# Substitutions in an antibody Fv modelled against CbiX

Target, the bacterial cobalamin biosynthesis protein CbiX: MHTEKFLLIVDHGSKRPEAAAFLERLATQVATAKPDWQVRTAHLEICPPDIAEAIDRCVGDGAREIVIQPFFLLPGRHTREDIPAIAEAARVKHANCTIRVGAAIGEDDQMVEILVRRATALLAETS

Starting Fv: VH: EVQLVESGGGLVQPGGSLRLSCAASGYTFTDDIINWVRQAPGKGLEWVGDILFSYDSANYNQNFKDRFTISRDKSKNTAYLQMNSLRAEDTAVYYCARVNVQGKGGQPFAYWGQGTLVTVSS VL: DIQMTQSPSSLSASVGDRVTITCRASESSSGLLLLVVNWFQQKPGKAPKLLIYSTSYLASGVPSRFSGSGSGTDFTLTISSLQPEDFATYYCHQQGLFPSAFGQGTKVEIK

The two are predicted to dock like this:
Amino acid sequence: MHTEKFLLIVDHGSKRPEAAAFLERLATQVATAKPDWQVRTAHLEICPPDIAEAIDRCVGDGAREIVIQPFFLLPGRHTREDIPAIAEAARVKHANCTIRVGAAIGEDDQMVEILVRRATALLAETS
Amino acid sequence: EVQLVESGGGLVQPGGSLRLSCAASGYTFTDDIINWVRQAPGKGLEWVGDILFSYDSANYNQNFKDRFTISRDKSKNTAYLQMNSLRAEDTAVYYCARVNVQGKGGQPFAYWGQGTLVTVSS
Amino acid sequence: DIQMTQSPSSLSASVGDRVTITCRASESSSGLLLLVVNWFQQKPGKAPKLLIYSTSYLASGVPSRFSGSGSGTDFTLTISSLQPEDFATYYCHQQGLFPSAFGQGTKVEIK
Repeated sequence: MHTEKFLLIVDHGSKRPEAAAFLERLATQVATAKPDWQVRTAHLEICPPDIAEAIDRCVGDGAREIVIQPFFLLPGRHTREDIPAIAEAARVKHANCTIRVGAAIGEDDQMVEILVRRATALLAETS
Repeated sequence: EVQLVESGGGLVQPGGSLRLSCAASGYTFTDDIINWVRQAPGKGLEWVGDILFSYDSANYNQNFKDRFTISRDKSKNTAYLQMNSLRAEDTAVYYCARVNVQGKGGQPFAYWGQGTLVTVSS
Repeated sequence: DIQMTQSPSSLSASVGDRVTITCRASESSSGLLLLVVNWFQQKPGKAPKLLIYSTSYLASGVPSRFSGSGSGTDFTLTISSLQPEDFATYYCHQQGLFPSAFGQGTKVEIK
């Protein structure tokens, strides 16, 4: 018996289609790495779907557990207050669904390794 | 039945141009990344680039970014590979292949066309 | 960009043999513990056929004698009991956010 795991990747939202395209490509790559996951995208503002709508769709598709991962570099009001508040409202609406909210993506030790790797590559070009 | 069909290959002189097409039948591209992959005679597979169909957003193998352009036309349900300034080493069979987005548990690269041959010869 | 190196470049084997092909990613995309590797079979004059996706998942319609494994930078395709229809060239493929890369291929020939 398999429980479908739902990951909802959330950004701020943008009028620029390049931003939405990037988030979709990122979600696709995560789903490729985890084929037993359902990976969806949503936006806090500006473009559809918003987070509440995306959660409703996940539940309609059978989700009983949703992990919301903010795709924000820095912690702030959105990641500490706004997204958690939307998740709490969704918990009330969807009593049989567990909803968890992660920290901002920049709050991860791998950010140090990314910066070192990228800077090292550029430094090698100039030497 | 989902089928991808490449077309537009042929013989071209060095410095010339060709546009390849990748069309789907039995299926409409929506949440798809369409990949172009080539194979020179007797050689292995080489990724050329791809396009996220819904957003007209393309990525390229850096070896080709200045000469090749990937685009699409929603009304024709078709992706394109525009190849310019062709060289003898561009001689290859060119395939398109599909990756479905949005994490619906689909199998990446499960659908390939049969390929279209491009021959660059003086 | 990640480069994929397959080993061996070719091999000869008999029907019934266990065959192992390896694929190694170059200097990692630093910190990538979840490199995604697909495996393809290709016969002369045909398009590649997906065998294994996401490192270890068997593609639809592919016999269970094929299996994939790996982590980090090292990945393996195994054919547990080689069949006559398995003589082909096999490619690994690292599927990345930007860009993707194929290994150079491994030709499996009948002994």

The site centred on a helical stretch of the target from P17 to A33, followed by a loop at P35 and a strand through R40, with R57, D61 and R117 at the margins. Antibody residues are labelled VH or VL and numbered sequentially along each chain, not by an antibody scheme; unlabelled residues belong to the target.

All structures and binding outcomes were computed, not measured. Each trial was built on and compared with the working design, the best obtained up to that point.

## VL G96M + F98L

The VL G96M + F98L variant showed improved predicted binding and became the working design. In CDR-L3, VL G96 had only grazed Q29, whereas methionine made a backbone hydrogen bond to it and lay against T32. VL positions 97 and 98 both lost contact with F22, and VL Q95 lost its hydrogen bonds to Q29 and T32. The new contacts may have outweighed these losses, although neither substitution was tested alone.

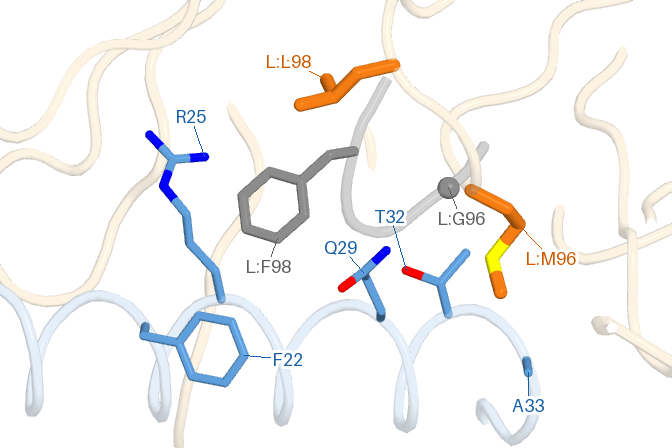
VL G96M + F98L near F22, Q29 and T32, with old side chains in gray, new ones in orange and target residues in blue. Here and below, any dashes link polar atoms that lie close in one sampled model; some don't hold up in repeat predictions, and the text doesn't count them.

## VH S57A + VL S54T + VL Y57F

VH S57A + VL S54T + VL Y57F made for a much worse predicted binder. All three positions kept their contacts, and VL T54 added one with A33. Elsewhere, however, VH Q102 lost its hydrogen bond to E24, and VL V36 left T32 and A33. These conservative changes may therefore have acted by displacing their neighbours.

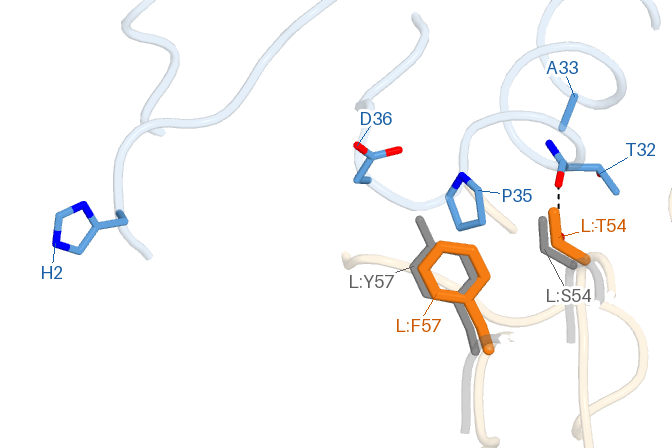
VL S54T + Y57F with T32, A33 and P35.

## VH N59V + VL Y53M

In silico, the affinity of VH N59V + VL Y53M declined relative to the working design. VH V59 gained contact with R25, and VL M96 shifted from T32 to A33. The framework residue VL Y53 had rested against P35, but methionine found no stable partner. Aromatic rings pair well with proline, so losing this one plausibly contributed.

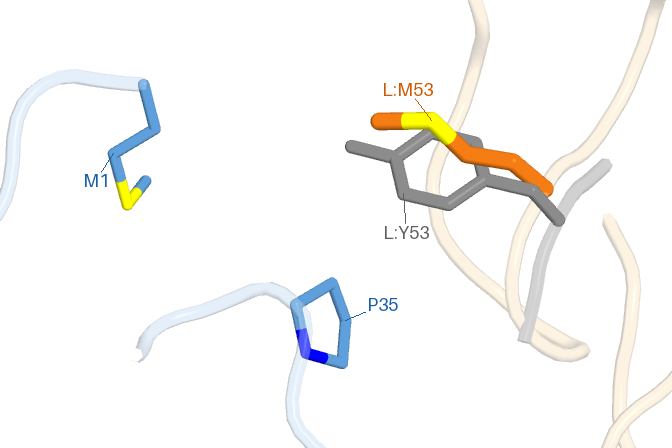
VL Y53M with M1 and P35.

## VL V36E + S54R

With VL V36E + S54R in the sequence, predicted affinity was far lower. The complex could not be modelled reliably, leaving the new contacts unknown. VL V36 had covered T32 and A33, while VL S54 had touched P35 and hydrogen-bonded to the T32 backbone. Long, charged side chains probably suited this compact, uncharged patch poorly.

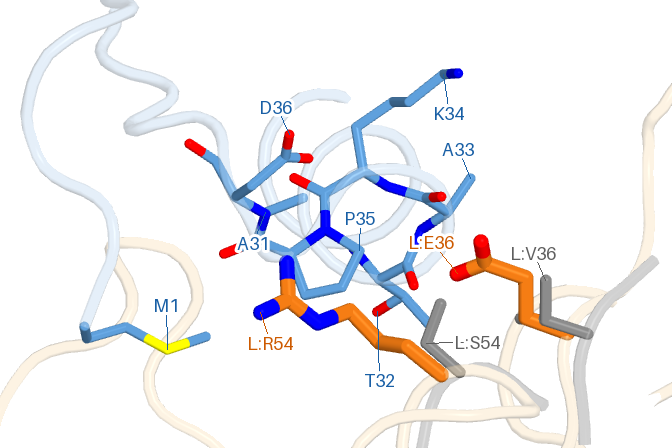
VL V36E + S54R laid onto the earlier design's pose, near T32, A33 and P35.

## VH L52F + Y55D

When VH L52F + Y55D was made, the Fv was predicted to bind far worse. Again, no dependable binding arrangement emerged. In CDR-H2, VH L52 had contacted A21 and R25, and VH Y55 had covered A20, A21 and E24. Aspartate would remove that cover and bring negative charge towards E24, while phenylalanine may have crowded the helix.

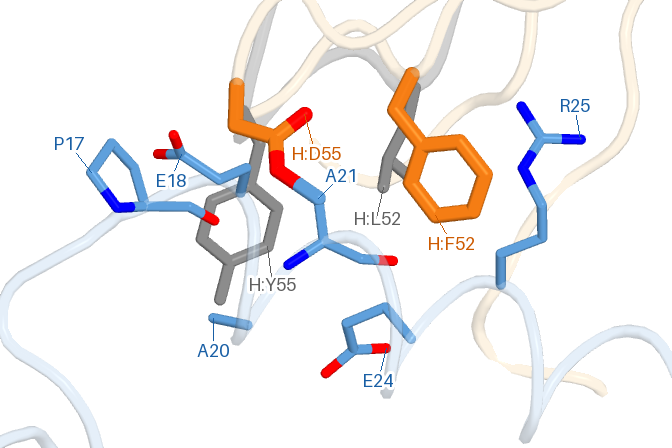
VH L52F + Y55D with A20, A21, E24 and R25.

## VH L52Q + S57V + V101T

The VH L52Q + S57V + V101T variant showed improved predicted binding and was carried forward. VH Q52 retained the leucine's contacts and added hydrogen bonds to E24, R25 and the A21 backbone. VH V57 exchanged a backbone hydrogen bond to R25 for nonpolar contact with A21. In CDR-H3, VH V101 had touched T28, whereas threonine hydrogen-bonded to E24.

VH Q102 also switched its hydrogen bond from E24 to R40, and VL L98 reached R25, although VH D31 came near the like-charged E24. Polar groups on similarly sized side chains appeared to suit this charged part of the helix, but the credit could not be divided.

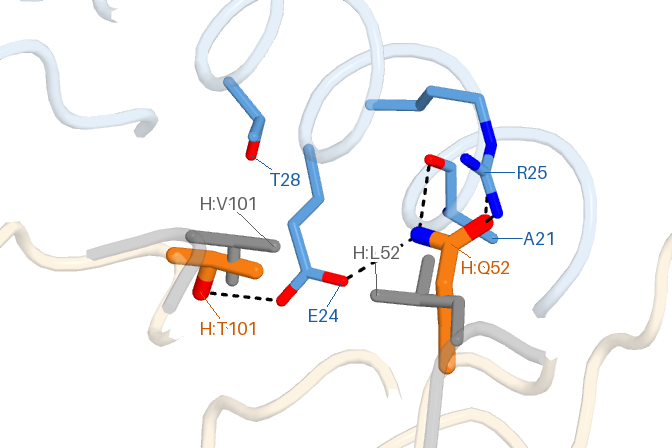
VH L52Q + V101T with A21, E24, R25 and T28.

## VH V57T + VL V36T + VL Y57E

Against the target, VH V57T + VL V36T + VL Y57E made for a much poorer predicted binder. VH T57 still met A21 and VL E57 still met P35, but VL T36 largely withdrew from T32 and A33. VL Y53 lost P35, and VH Q102 lost a hydrogen bond to R40. Each substitution added polarity against a largely nonpolar surface, a likely source of the penalty.

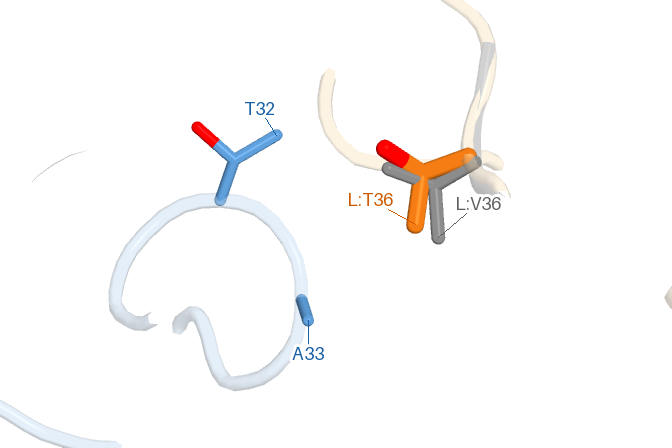
VL V36T with T32 and A33.

## VH I33M + VH Y55G + VL S30I

The computed affinity of VH I33M + VH Y55G + VL S30I fell far below that of the working design. VH M33 reached R25 and T28 better than isoleucine had, while VL I30 lost the serine's marginal contact with R117. VH G55 left A20, A21 and E24 and merely brushed P17, and VH T101 lost its hydrogen bond to E24. Removal of the tyrosine ring seemed the likeliest cause.

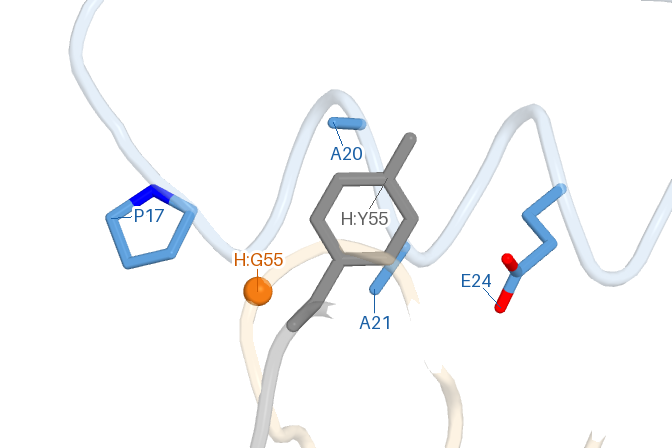
VH Y55G with P17, A20, A21 and E24.

## VL S30P + L34F

Once VL S30P + L34F was introduced, predicted affinity was essentially unchanged, and the working design was retained. In CDR-L1, VL P30 made fuller contact with R117 than serine had, while VL F34, like the leucine, only skimmed A33. This edge of the interface appeared tolerant of change.

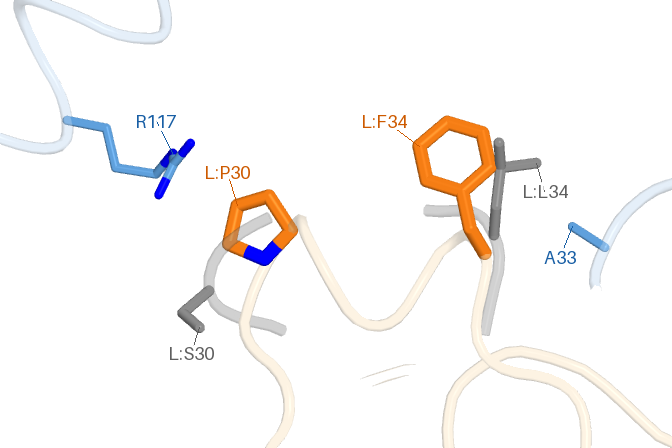
VL S30P + L34F with A33 and R117.

## VH Q102E + VL Y57M + VL Q95H

When VH Q102E + VL Y57M + VL Q95H was made, the Fv was expected to bind much more weakly. VH E102 stayed against R40 but lost the glutamine's hydrogen bonds and, despite its opposite charge, formed no salt bridge. VL M57 and VL H95 kept their respective contacts with P35 and T32, but VL Y53 lost P35. Either site could have contributed to the decline.

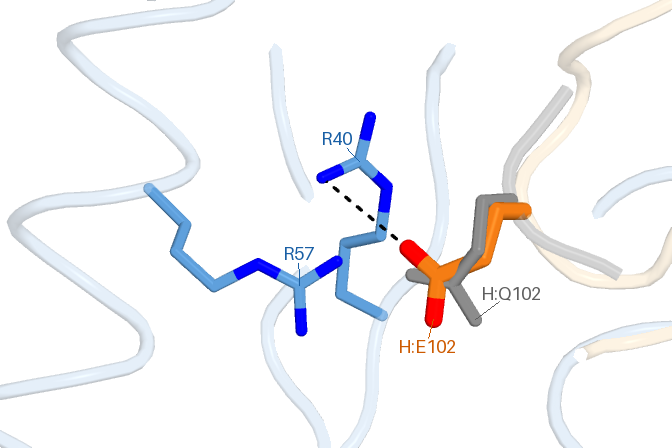
VH Q102E with R40 and R57.

## VH S54R + VL L97T

The VH S54R + VL L97T variant showed improved predicted binding and became the working design. VH S54 had been in slight contact with E24, whereas arginine lay near the target's R57, a normally unfavourable pairing of like charges. VL T97, like the leucine, scarcely reached Q29. The contacts did not explain the gain.

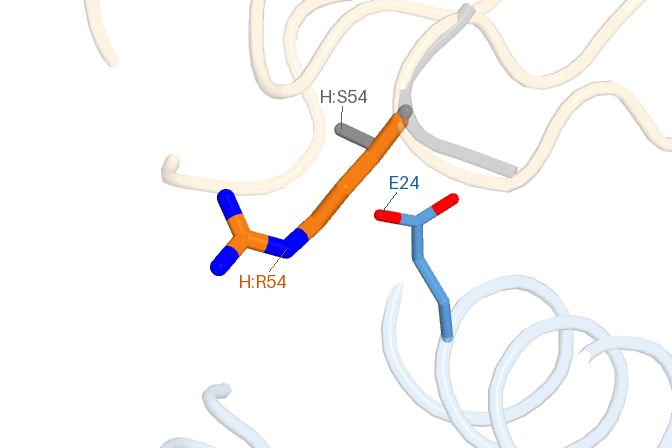
VH S54R with E24.

## VH Q52W + Y55T

VH Q52W + Y55T made for a far worse predicted binder. VH W52 lay against E24 and R25 without any of the glutamine's hydrogen bonds, and VH T55 retained only A21. The salt bridge from VH D50 to R25 and the hydrogen bond from VH T101 to E24 also disappeared. A new salt bridge between VH R54 and E24 apparently could not compensate for the disrupted network.

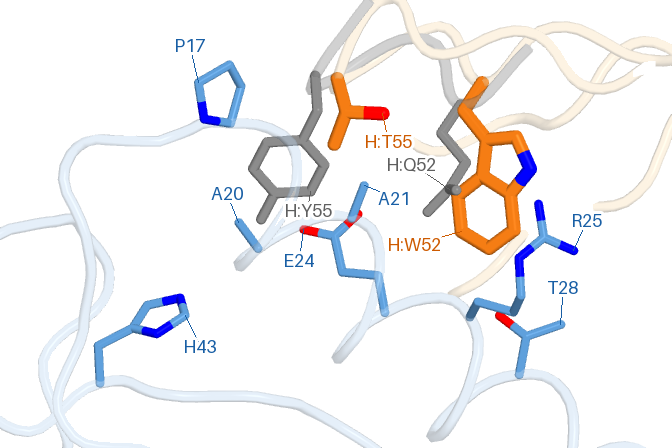
VH Q52W + Y55T with A20, A21, E24 and R25.

## VH D50N + VH G103P + VL S54T

In silico, the affinity of VH D50N + VH G103P + VL S54T declined sharply. No trustworthy model of the complex was obtained. Asparagine removed the charge that had paired VH D50 with R25. VH G103 had no persistent target contact, but proline could have distorted CDR-H3. VL S54T, at the residue bonded to the T32 backbone, had also appeared in an earlier unfavourable combination.

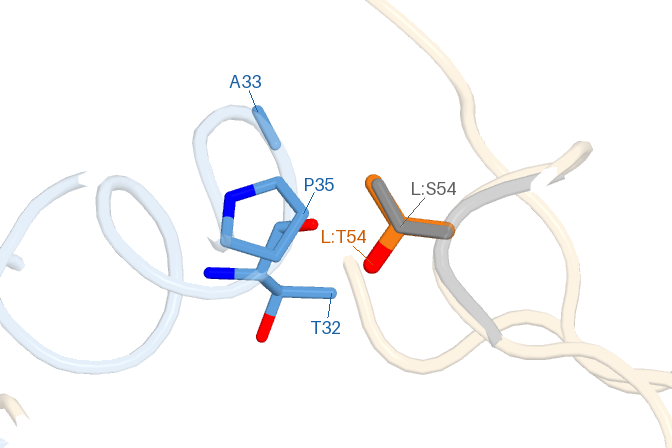
VL S54T laid onto the earlier design's pose, near T32, A33 and P35.

## VL S54Y + Q95L + L98Q

With VL S54Y + Q95L + L98Q in the sequence, predicted affinity was much lower. VL Y54 touched T32 and P35 but lacked the serine's hydrogen bond to the target backbone. VL L95 lost T32, while VL Q98 stayed against R25. VL V36 also lost A33 and VL Y53 lost P35, suggesting that added bulk may have pushed this patch apart.

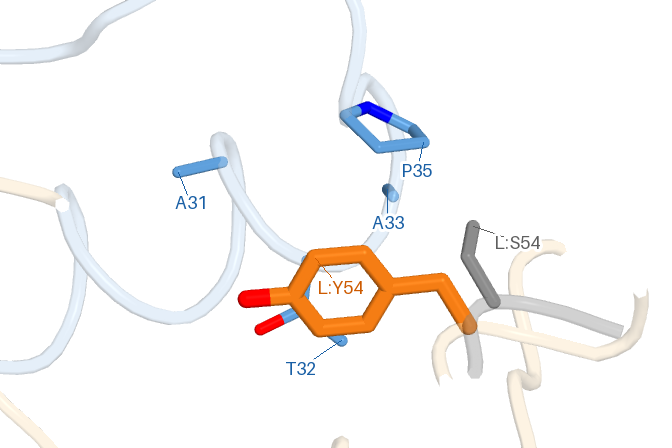
VL S54Y with T32, A33 and P35.

## Final design

The best design carried VH L52Q + S54R + S57V + V101T and VL G96M + L97T + F98L. It had a confidently modelled interface and far better predicted binding than the starting Fv.

Final Fv: VH: EVQLVESGGGLVQPGGSLRLSCAASGYTFTDDIINWVRQAPGKGLEWVGDIQFRYDVANYNQNFKDRFTISRDKSKNTAYLQMNSLRAEDTAVYYCARVNTQGKGGQPFAYWGQGTLVTVSS VL: DIQMTQSPSSLSASVGDRVTITCRASESSSGLLLLVVNWFQQKPGKAPKLLIYSTSYLASGVPSRFSGSGSGTDFTLTISSLQPEDFATYYCHQQMTLPSAFGQGTKVEIK

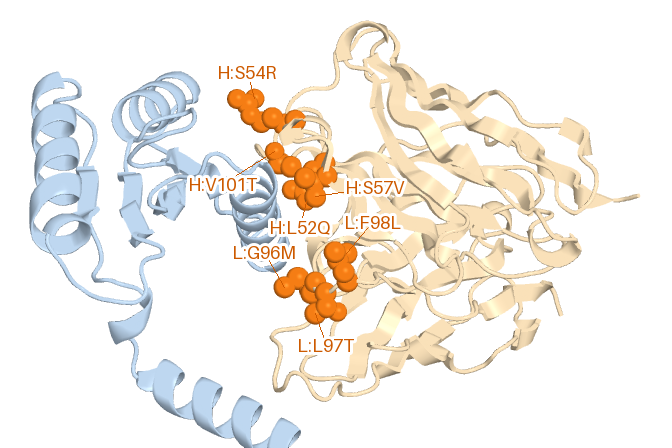
The final complex, with the target in pale blue, the Fv in pale orange and side chains differing from the start as orange spheres.

## What the predictions favoured

Because every trial combined substitutions, preferences at single positions remained inferences. Around E24 and R25, the predictions favoured a polar network: an acid at VH 50, glutamine at VH 52 and threonine at VH 101. Beside it, the aromatic VH Y55 and nonpolar VH V57 covered the alanine-rich helix surface. Neutral glutamine at VH 102 hydrogen-bonded to R40, and VH K104, which was never varied, paired with D61.

From Q29 to P35, the predictions favoured close, uncharged contacts: methionine at VL 96, glutamine at VL 95, valine at VL 36, a small hydrogen-bonding serine at VL 54, and tyrosines at VL 53 and 57 against the proline.

The combinations to avoid were those that placed aromatic bulk at VH 52, shrank VH Y55, neutralised VH D50, enlarged VL S54, made VL 36 polar or replaced either VL tyrosine at P35.